Scientist: The target is a PqqD family protein from the Terrabacteria group.

Its sequence is: MVSMRVSLPADVLVRRLKTESVLLSLRSEQYFGLDAVGTRMWEVLTTSESVEAACTLLLGEYDVEAAVLRQDALNLIAELVRHGLLETSDE

The starting nanobody is: QVQLVESGGGLVQAGGSLRLSCAASGSGFSQYIAGWYRQAPGKQRELVAAIDPGGNINYADSVKGRFTLSRDNAKNTVYLQMNSLKPEDTAVYYCNVHFLIYYWGQGTQVTVSS

Predicted complex (target, then binder):
Amino acid sequence: MVSMRVSLPADVLVRRLKTESVLLSLRSEQYFGLDAVGTRMWEVLTTSESVEAACTLLLGEYDVEAAVLRQDALNLIAELVRHGLLETSDE
Amino acid sequence: QVQLVESGGGLVQAGGSLRLSCAASGSGFSQYIAGWYRQAPGKQRELVAAIDPGGNINYADSVKGRFTLSRDNAKNTVYLQMNSLKPEDTAVYYCNVHFLIYYWGQGTQVTVSS
């Protein structure tokens, strides 16, 4: 589970608007807006070696219980994967 | 996935009242910031009111004292009571919820005649 890694698919465009962002799938033409926390979480998730590493870093940035943050991260990943806006791999 | 269904818009005379409702499907509604935005013709979409999970409400200055936002977590619904309506309140009103991801309703028209 926590050794899981996420990555941005090649056919997804990301536009950053200050602290928020929009992800667009060119394949499905679906898009989602991320709020400031969602954008930061997405950034750390996609640049960390694993979901666990990302959560560790995010716990230093947000005053929240570790279990709550981990579930929020997993929920975000699941929603974006379901819409083709993120990919997962085991590493 | 969150789907939002708005209701309560319509035509009303200045000084009148309307109550907008937005029912959310899916789980986790109590964790969302929920509220209303509006967009008048030729203008940018603007925040009207939003309520966080702790019950804190932020109102646009132009509606303070006239509009009341509330939420019913048992019904997964957010309400906007609009009193003392003015022609300037004429707009399409959009329900919005977010926690990490933004979700939007289709909008409901409110028209206030003078």

All structures and binding effects here are computed predictions, with no experimental measurements behind them.

Numbering sequentially along each chain, what does L to I at position 100, in the binder's CDR3, do to the strength of the complex?

Colleague: It is predicted to weaken it greatly. L100 hydrogen-bonds to target D35 through its backbone, while its side chain rests against V37, G38, D72 and L76. The variant has no reliable docked structure. Isoleucine branches closer to the backbone, which may fit poorly in this particular version of the loop.

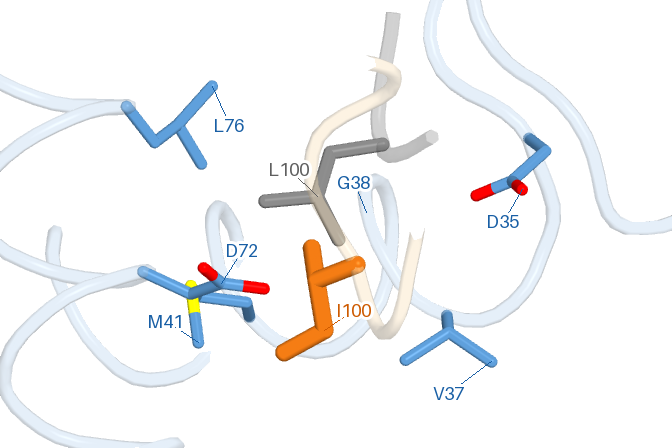
L to I at 100 near target D35, V37 and L76, with the old side chain gray, the new one orange and target residues blue. In every panel, a dashed line is a polar contact in that particular model; some don't hold up in repeat predictions, and the text doesn't count them.

Scientist: Would Y to I at 102 outcompete the parent, our best design so far?

Colleague: No, it is predicted to lose badly. Y102 hydrogen-bonds to target E20, lies along G33, L34 and D35, and pairs its backbone with G33. Isoleucine lacks the ring and hydroxyl, which this parent may depend on, and the variant cannot be placed with confidence.

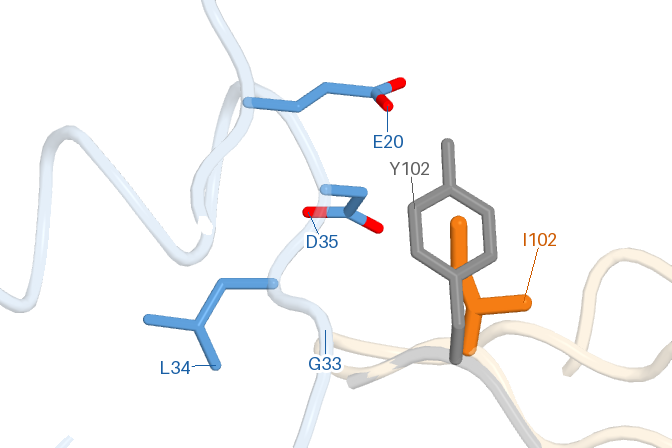
Y to I at 102, overlaid on the parent's pose, near target E20, G33 and L34.

Scientist: If we introduce F to R at 99, should we expect an improvement?

Colleague: Yes, tighter binding is expected. F99 merely leans against target D72, whereas arginine forms a salt bridge with it, probably a better match for an acidic surface. Binder Q1 also gains a backbone hydrogen bond to target E79, and binder I101 reaches L34. This becomes the parent.

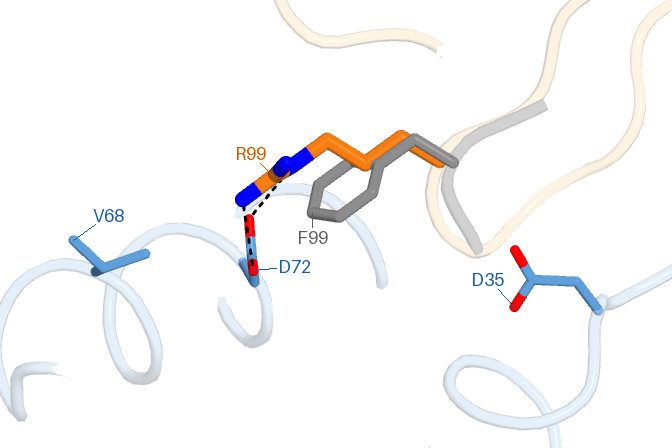
F to R at 99 beside target D35, V68 and D72.

Scientist: What happens with L to F at 100, Y to I at 102 and Y to H at 103?

Colleague: The modelled complex strengthens, so all three carry forward. F100 keeps the backbone bonds to target D35 and trades L76 for M41, a good partner for an aromatic ring. I102 keeps the backbone pairing and its neighbours, without the E20 hydrogen bond. H103 gives up tyrosine's bond to E79, binder Q1 loses its bonds to E79 and R82, and I101 leaves L34. No single change can take the credit, but I102, costly alone earlier, is acceptable in this company.

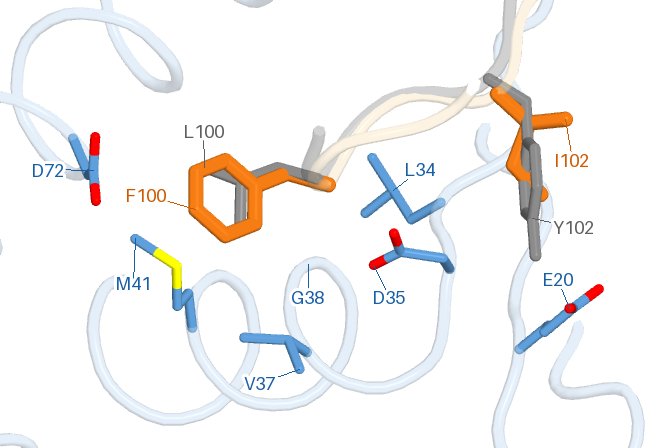
L to F at 100 and Y to I at 102 near target E20, D35 and M41.

Scientist: Would F to W at 100, I to R at 101 and I to F at 102 beat that parent?

Colleague: No, the prediction is far worse, with no dependable binding mode. Tryptophan may be too large for the space by target G38 and M41. Arginine might suit E79, but it replaces an isoleucine that also touches nonpolar F32 and L76. The ring at 102 adds further bulk, and these effects cannot be separated.

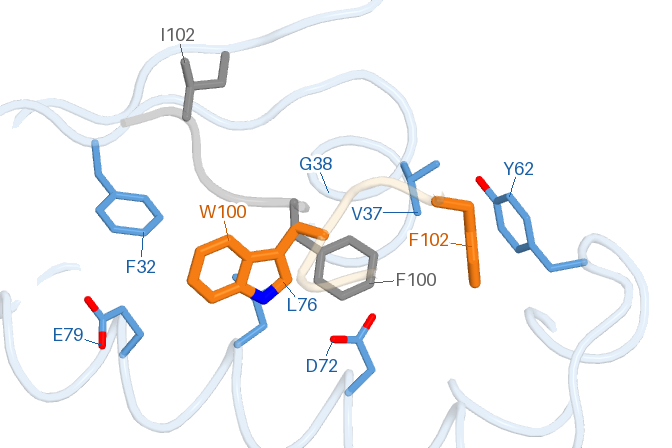
F to W at 100 and I to F at 102 near target F32, V37 and L76.

Scientist: Should we expect R to P at 99 to help?

Colleague: No, expect a steep decline. Proline removes the salt bridge to target D72 and constrains the backbone just before the residue that bonds to D35. Either could explain why no convincing complex emerges.

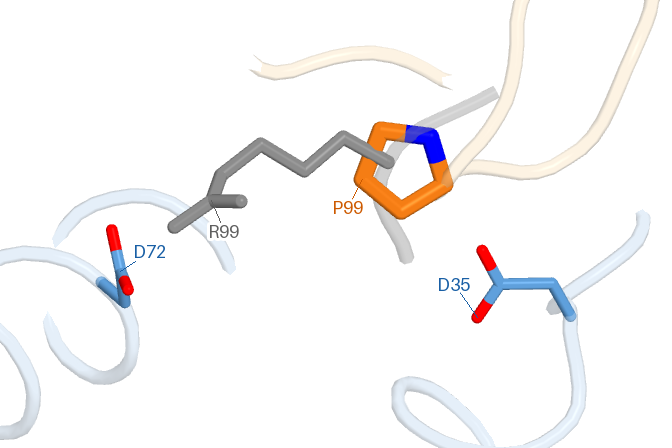
R to P at 99, overlaid on the parent's pose, near target D35 and D72.

Scientist: What about Y to K at 32 in CDR1, R to F at 99, F to L at 100 and I to S at 102?

Colleague: Predicted binding drops sharply, and the placement becomes uncertain. Binder Y32 has no lasting target contact to lose. The other changes remove the D72 salt bridge, the ring against M41 and the nonpolar bulk along target G33 and L34, so several losses may add up.

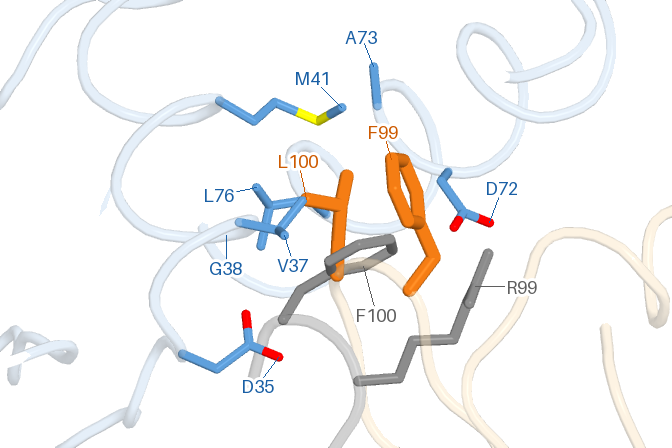
F to L at 100 and R to F at 99 near target M41, D72 and L76.

Scientist: Would I to T at 33, D to N at 52 in CDR2, F to G at 100 and I to Y at 102 outcompete the parent?

Colleague: No, it would plausibly lose, though it still docks in the model. Binder positions 33 and 52 make no steady contact either way. G100 retains the backbone bonds to target D35 but loses all the side-chain contact with V37, G38, M41 and D72. Y102 regains the E20 hydrogen bond, Q1 bonds to R82 again, and I101 shifts from F32 to L34 and L80. My inference is that these gains cannot make up for the empty space at 100.

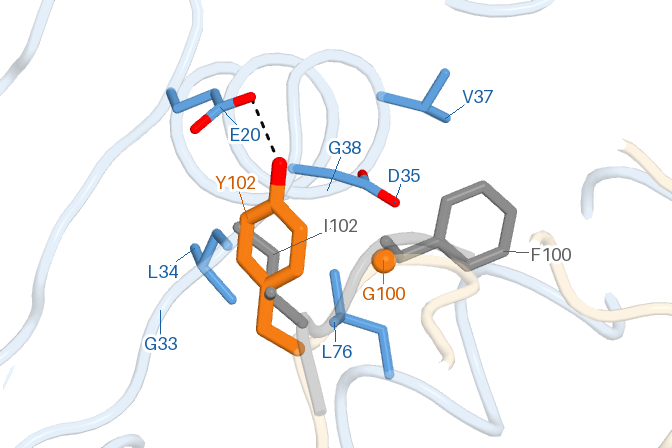
F to G at 100 and I to Y at 102 near target E20, D35 and V37.

Scientist: Should R to V at 99, F to L at 100, I to T at 101 and I to V at 102 improve it?

Colleague: No, a large decline is expected, with no trustworthy docking. Valine cannot make the D72 salt bridge, and the other side chains all shrink. Threonine also brings a hydroxyl toward nonpolar target F32 and L76. The loop probably loses both charge pairing and fit.

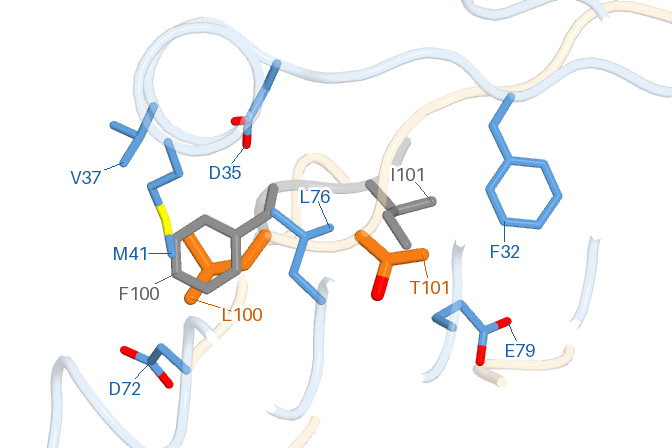
F to L at 100 and I to T at 101, overlaid on the parent's pose, near target F32, M41 and L76.

Scientist: How do R to V at 99, F to Y at 100 and I to S at 102 affect the complex?

Colleague: They are predicted to weaken it severely, leaving its arrangement unresolved. Besides losing the salt bridge, the binder puts a hydroxyl near target V37 and M41 and a small polar residue beside L34. Any of these could contribute.

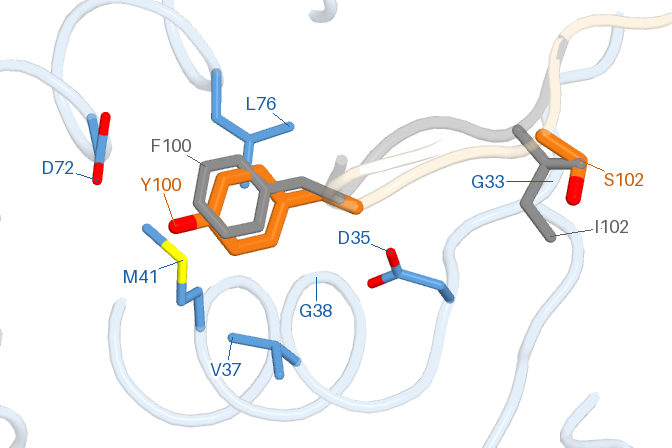
F to Y at 100 and I to S at 102, overlaid on the parent's pose, near target G33, V37 and M41.

Scientist: Would I to A at 101 alone beat the parent?

Colleague: No, it falls far behind in the prediction and has no reliable pose. I101 sits against target F32, L76 and E79, spanning strand and helix. Alanine is likely too short to fill that space, which suggests this nonpolar contact matters a great deal.

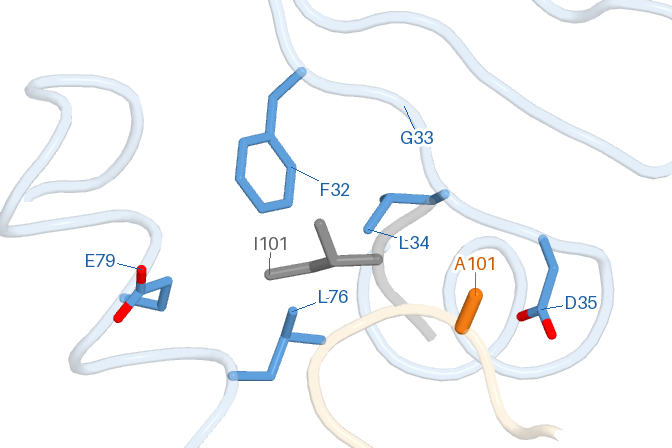
I to A at 101 near target F32, L76 and E79.

Scientist: If we change only R to F at 99, should the binder improve?

Colleague: No, expect much weaker binding, with no clear docked position. This removes the D72 salt bridge without imposing proline's constraint. The starting design docks with F99, but this parent appears to rely on the charge.

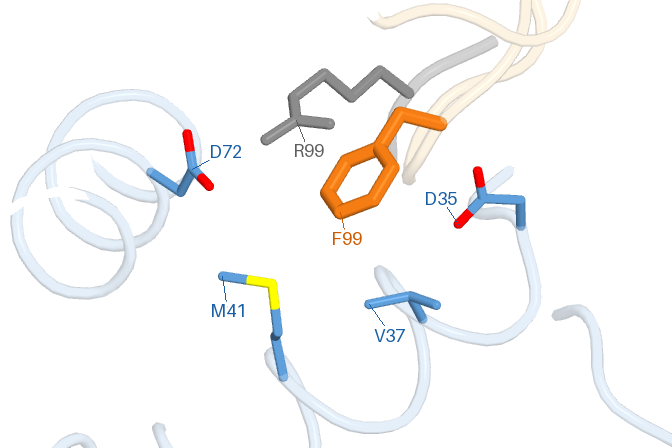
R to F at 99, overlaid on the parent's pose, near target D35 and D72.

Scientist: What do R to H at 99, F to L at 100 and I to P at 101 do?

Colleague: Computed binding is far weaker, and no pose is convincing. Histidine is shorter than arginine and mostly neutral, so it is an unlikely salt-bridge partner for D72. Leucine removes the ring by M41, and proline may distort the stretch whose backbone pairs with target D35 and G33.

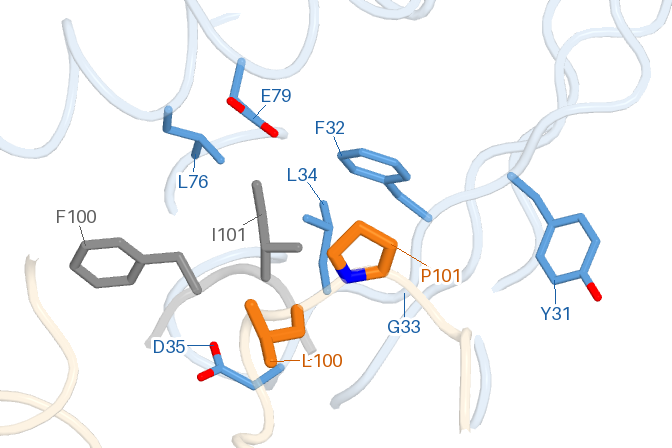
F to L at 100 and I to P at 101, overlaid on the parent's pose, near target F32, G33 and D35.

Scientist: Would Q to R at 31, R to F at 99, F to I at 100 and H to Y at 103 outcompete the parent?

Colleague: Yes, plausibly it would, and it becomes the new parent. Binder Q31, in CDR1, has no steady contact, but R31 takes over the salt bridge to target D72, with F99 resting against that same residue. I100 keeps the D35 backbone bonds and touches V37, G38, M41, D72 and now L76. Position 103 stays out of regular contact. Supplying the charge from another loop may be what makes F99 acceptable, though these changes arrive together.

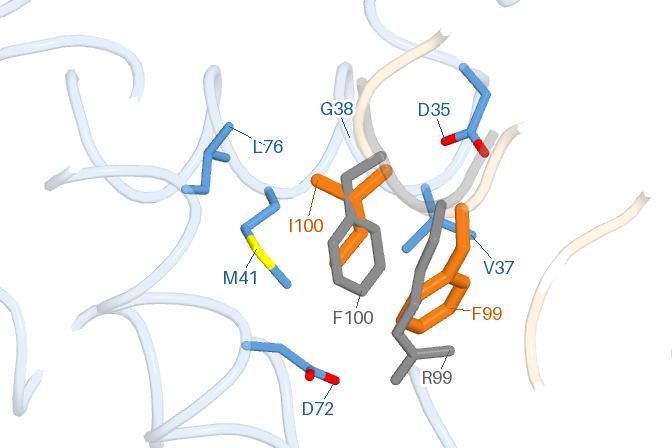
F to I at 100 and R to F at 99 near target M41, D72 and L76.

Scientist: Should we expect a gain from R to G at 31?

Colleague: No, expect a large loss, with no dependable pose. Glycine removes the relocated salt bridge and may loosen CDR1. Together with the earlier removal of R99, this suggests that a positive charge at target D72 matters, whichever loop delivers it.

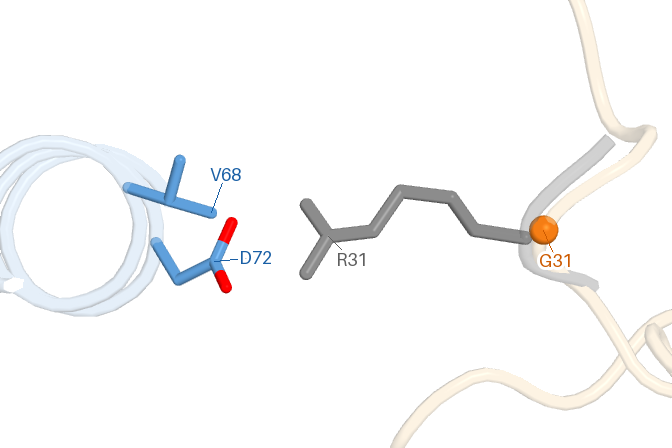
R to G at 31, overlaid on the parent's pose, near target V68 and D72.

Scientist: What is the effect of R to L at 31, F to T at 99, I to L at 100 and I to L at 101?

Colleague: The predicted complex is much weaker and poorly defined. Neither L31 nor T99 offers target D72 a positive charge. The leucines at 100 and 101 remain nonpolar but change shape against M41, L76 and F32. The missing salt bridge could be enough, so we learn little about them.

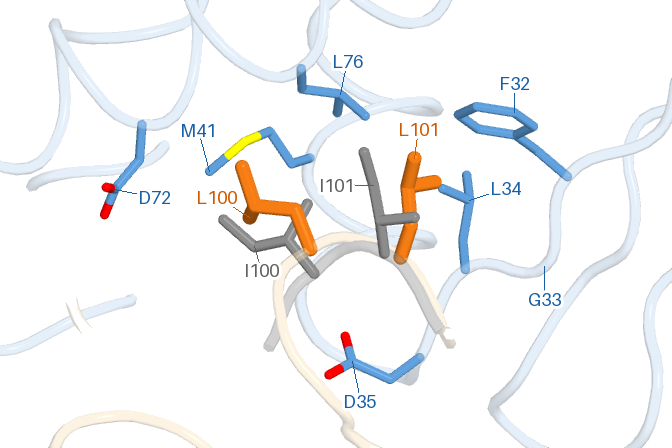
I to L at 100 and 101, overlaid on the parent's pose, near target F32, M41 and L76.

Scientist: Would R to S at 31, H to Y at 98, F to Y at 99 and I to S at 102 win?

Colleague: No, it is predicted to lose heavily, without a credible pose. The D72 salt bridge goes again, and so does the histidine that hydrogen-bonds to target D35. Serine at 102 offers L34 little surface. A new hydroxyl at 99 apparently does not compensate.

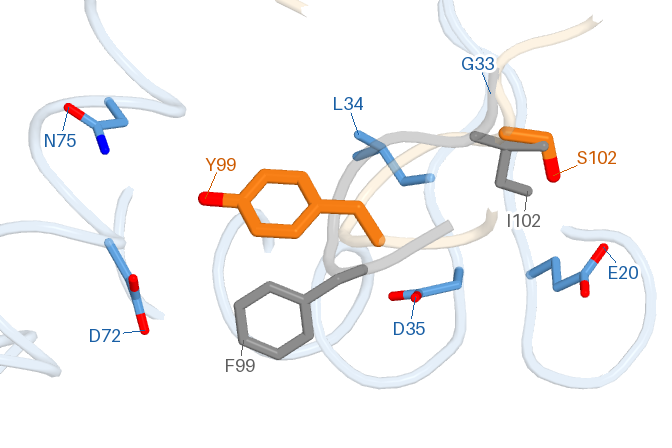
I to S at 102 and F to Y at 99, overlaid on the parent's pose, near target L34, D35 and D72.

Scientist: Should I to Q at 100, I to F at 101 and I to L at 102 improve things?

Colleague: No, expect a large decline, although this variant does dock. Q100 keeps the D35 bonds and adds one to the backbone of target D72, but loses V37. F101 gives up L76 while reaching L34, L80 and H83. L102 keeps its G33 pairing but leaves E20 and D35. Burying a polar amide and reshaping the nonpolar fit may be costly, but the contacts alone don't explain so large a drop.

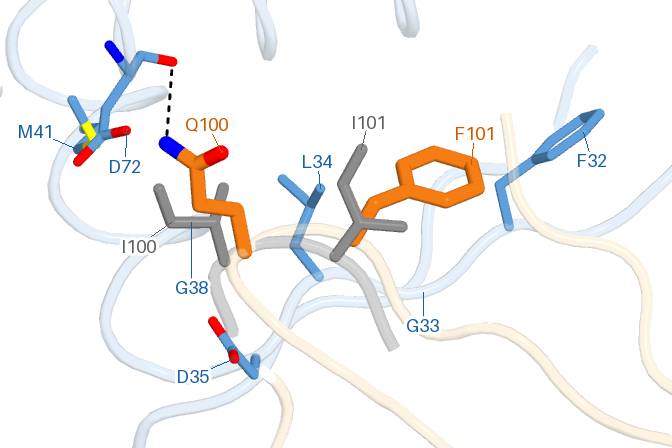
I to Q at 100 and I to F at 101 near target F32, M41 and D72.

Scientist: What do R to G at 31, F to R at 99, I to F at 100 and I to E at 102 do to binding?

Colleague: They are predicted to weaken it greatly, with no reliable placement. R99 and F100 work together in an earlier parent, so suspicion falls on E102, which brings a negative charge to a site beside target E20 and D35. Glycine at 31 could also contribute.

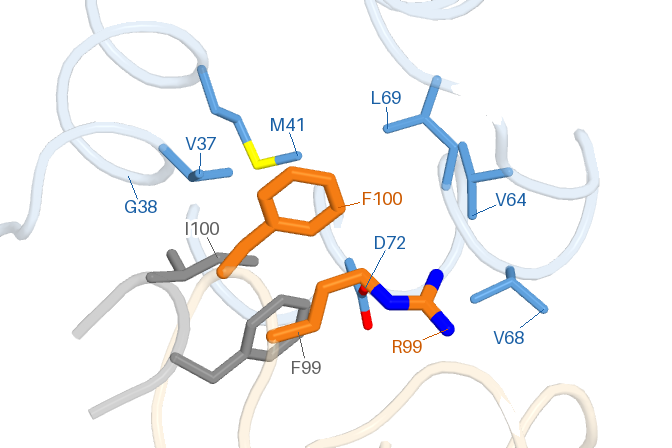
I to F at 100 and F to R at 99 near target M41, V68 and D72.

Scientist: Which design is best overall?

Colleague: The parent that introduces R31, with this sequence: QVQLVESGGGLVQAGGSLRLSCAASGSGFSRYIAGWYRQAPGKQRELVAAIDPGGNINYADSVKGRFTLSRDNAKNTVYLQMNSLKPEDTAVYYCNVHFIIIYWGQGTQVTVSS

It is predicted to bind far better than the start, with moderate confidence in its interface. The net changes are Q to R at 31, L to I at 100 and Y to I at 102. Each of the last two is damaging alone in the starting design, so their value depends on context.

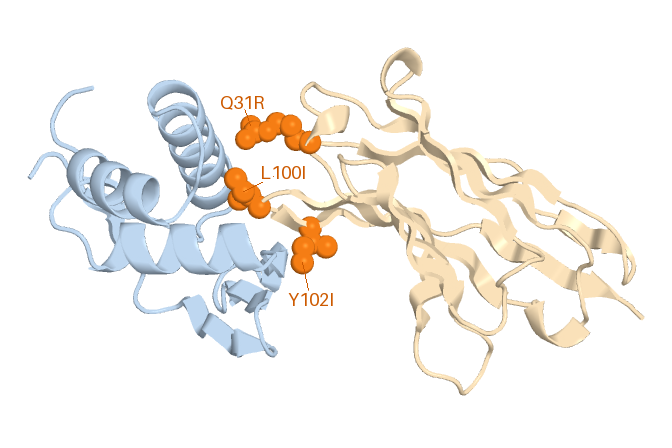
The whole final complex, target pale blue and binder pale orange, with side chains that differ from the start as orange spheres.

Scientist: So what does this target want from a binder?

Colleague: The predictions favor a CDR3 whose backbone bonds to target D35 from position 100 and to G33 from 102, with an arginine reaching D72 from 31 or 99. Position 100 suits a nonpolar side chain against V37, G38 and M41, either isoleucine, phenylalanine or leucine depending on its neighbours. They favor isoleucine at 101, between target F32 and L76, and isoleucine or tyrosine at 102, again depending on context. H98 bonds to D35 in the best design, though it is never changed alone.

They disfavor leaving D72 without its arginine and shrinking 101 to alanine. With less certainty, because other effects are mixed in, they also argue against proline in this loop, glycine, tryptophan or polar residues at 100, and serine or glutamate at 102.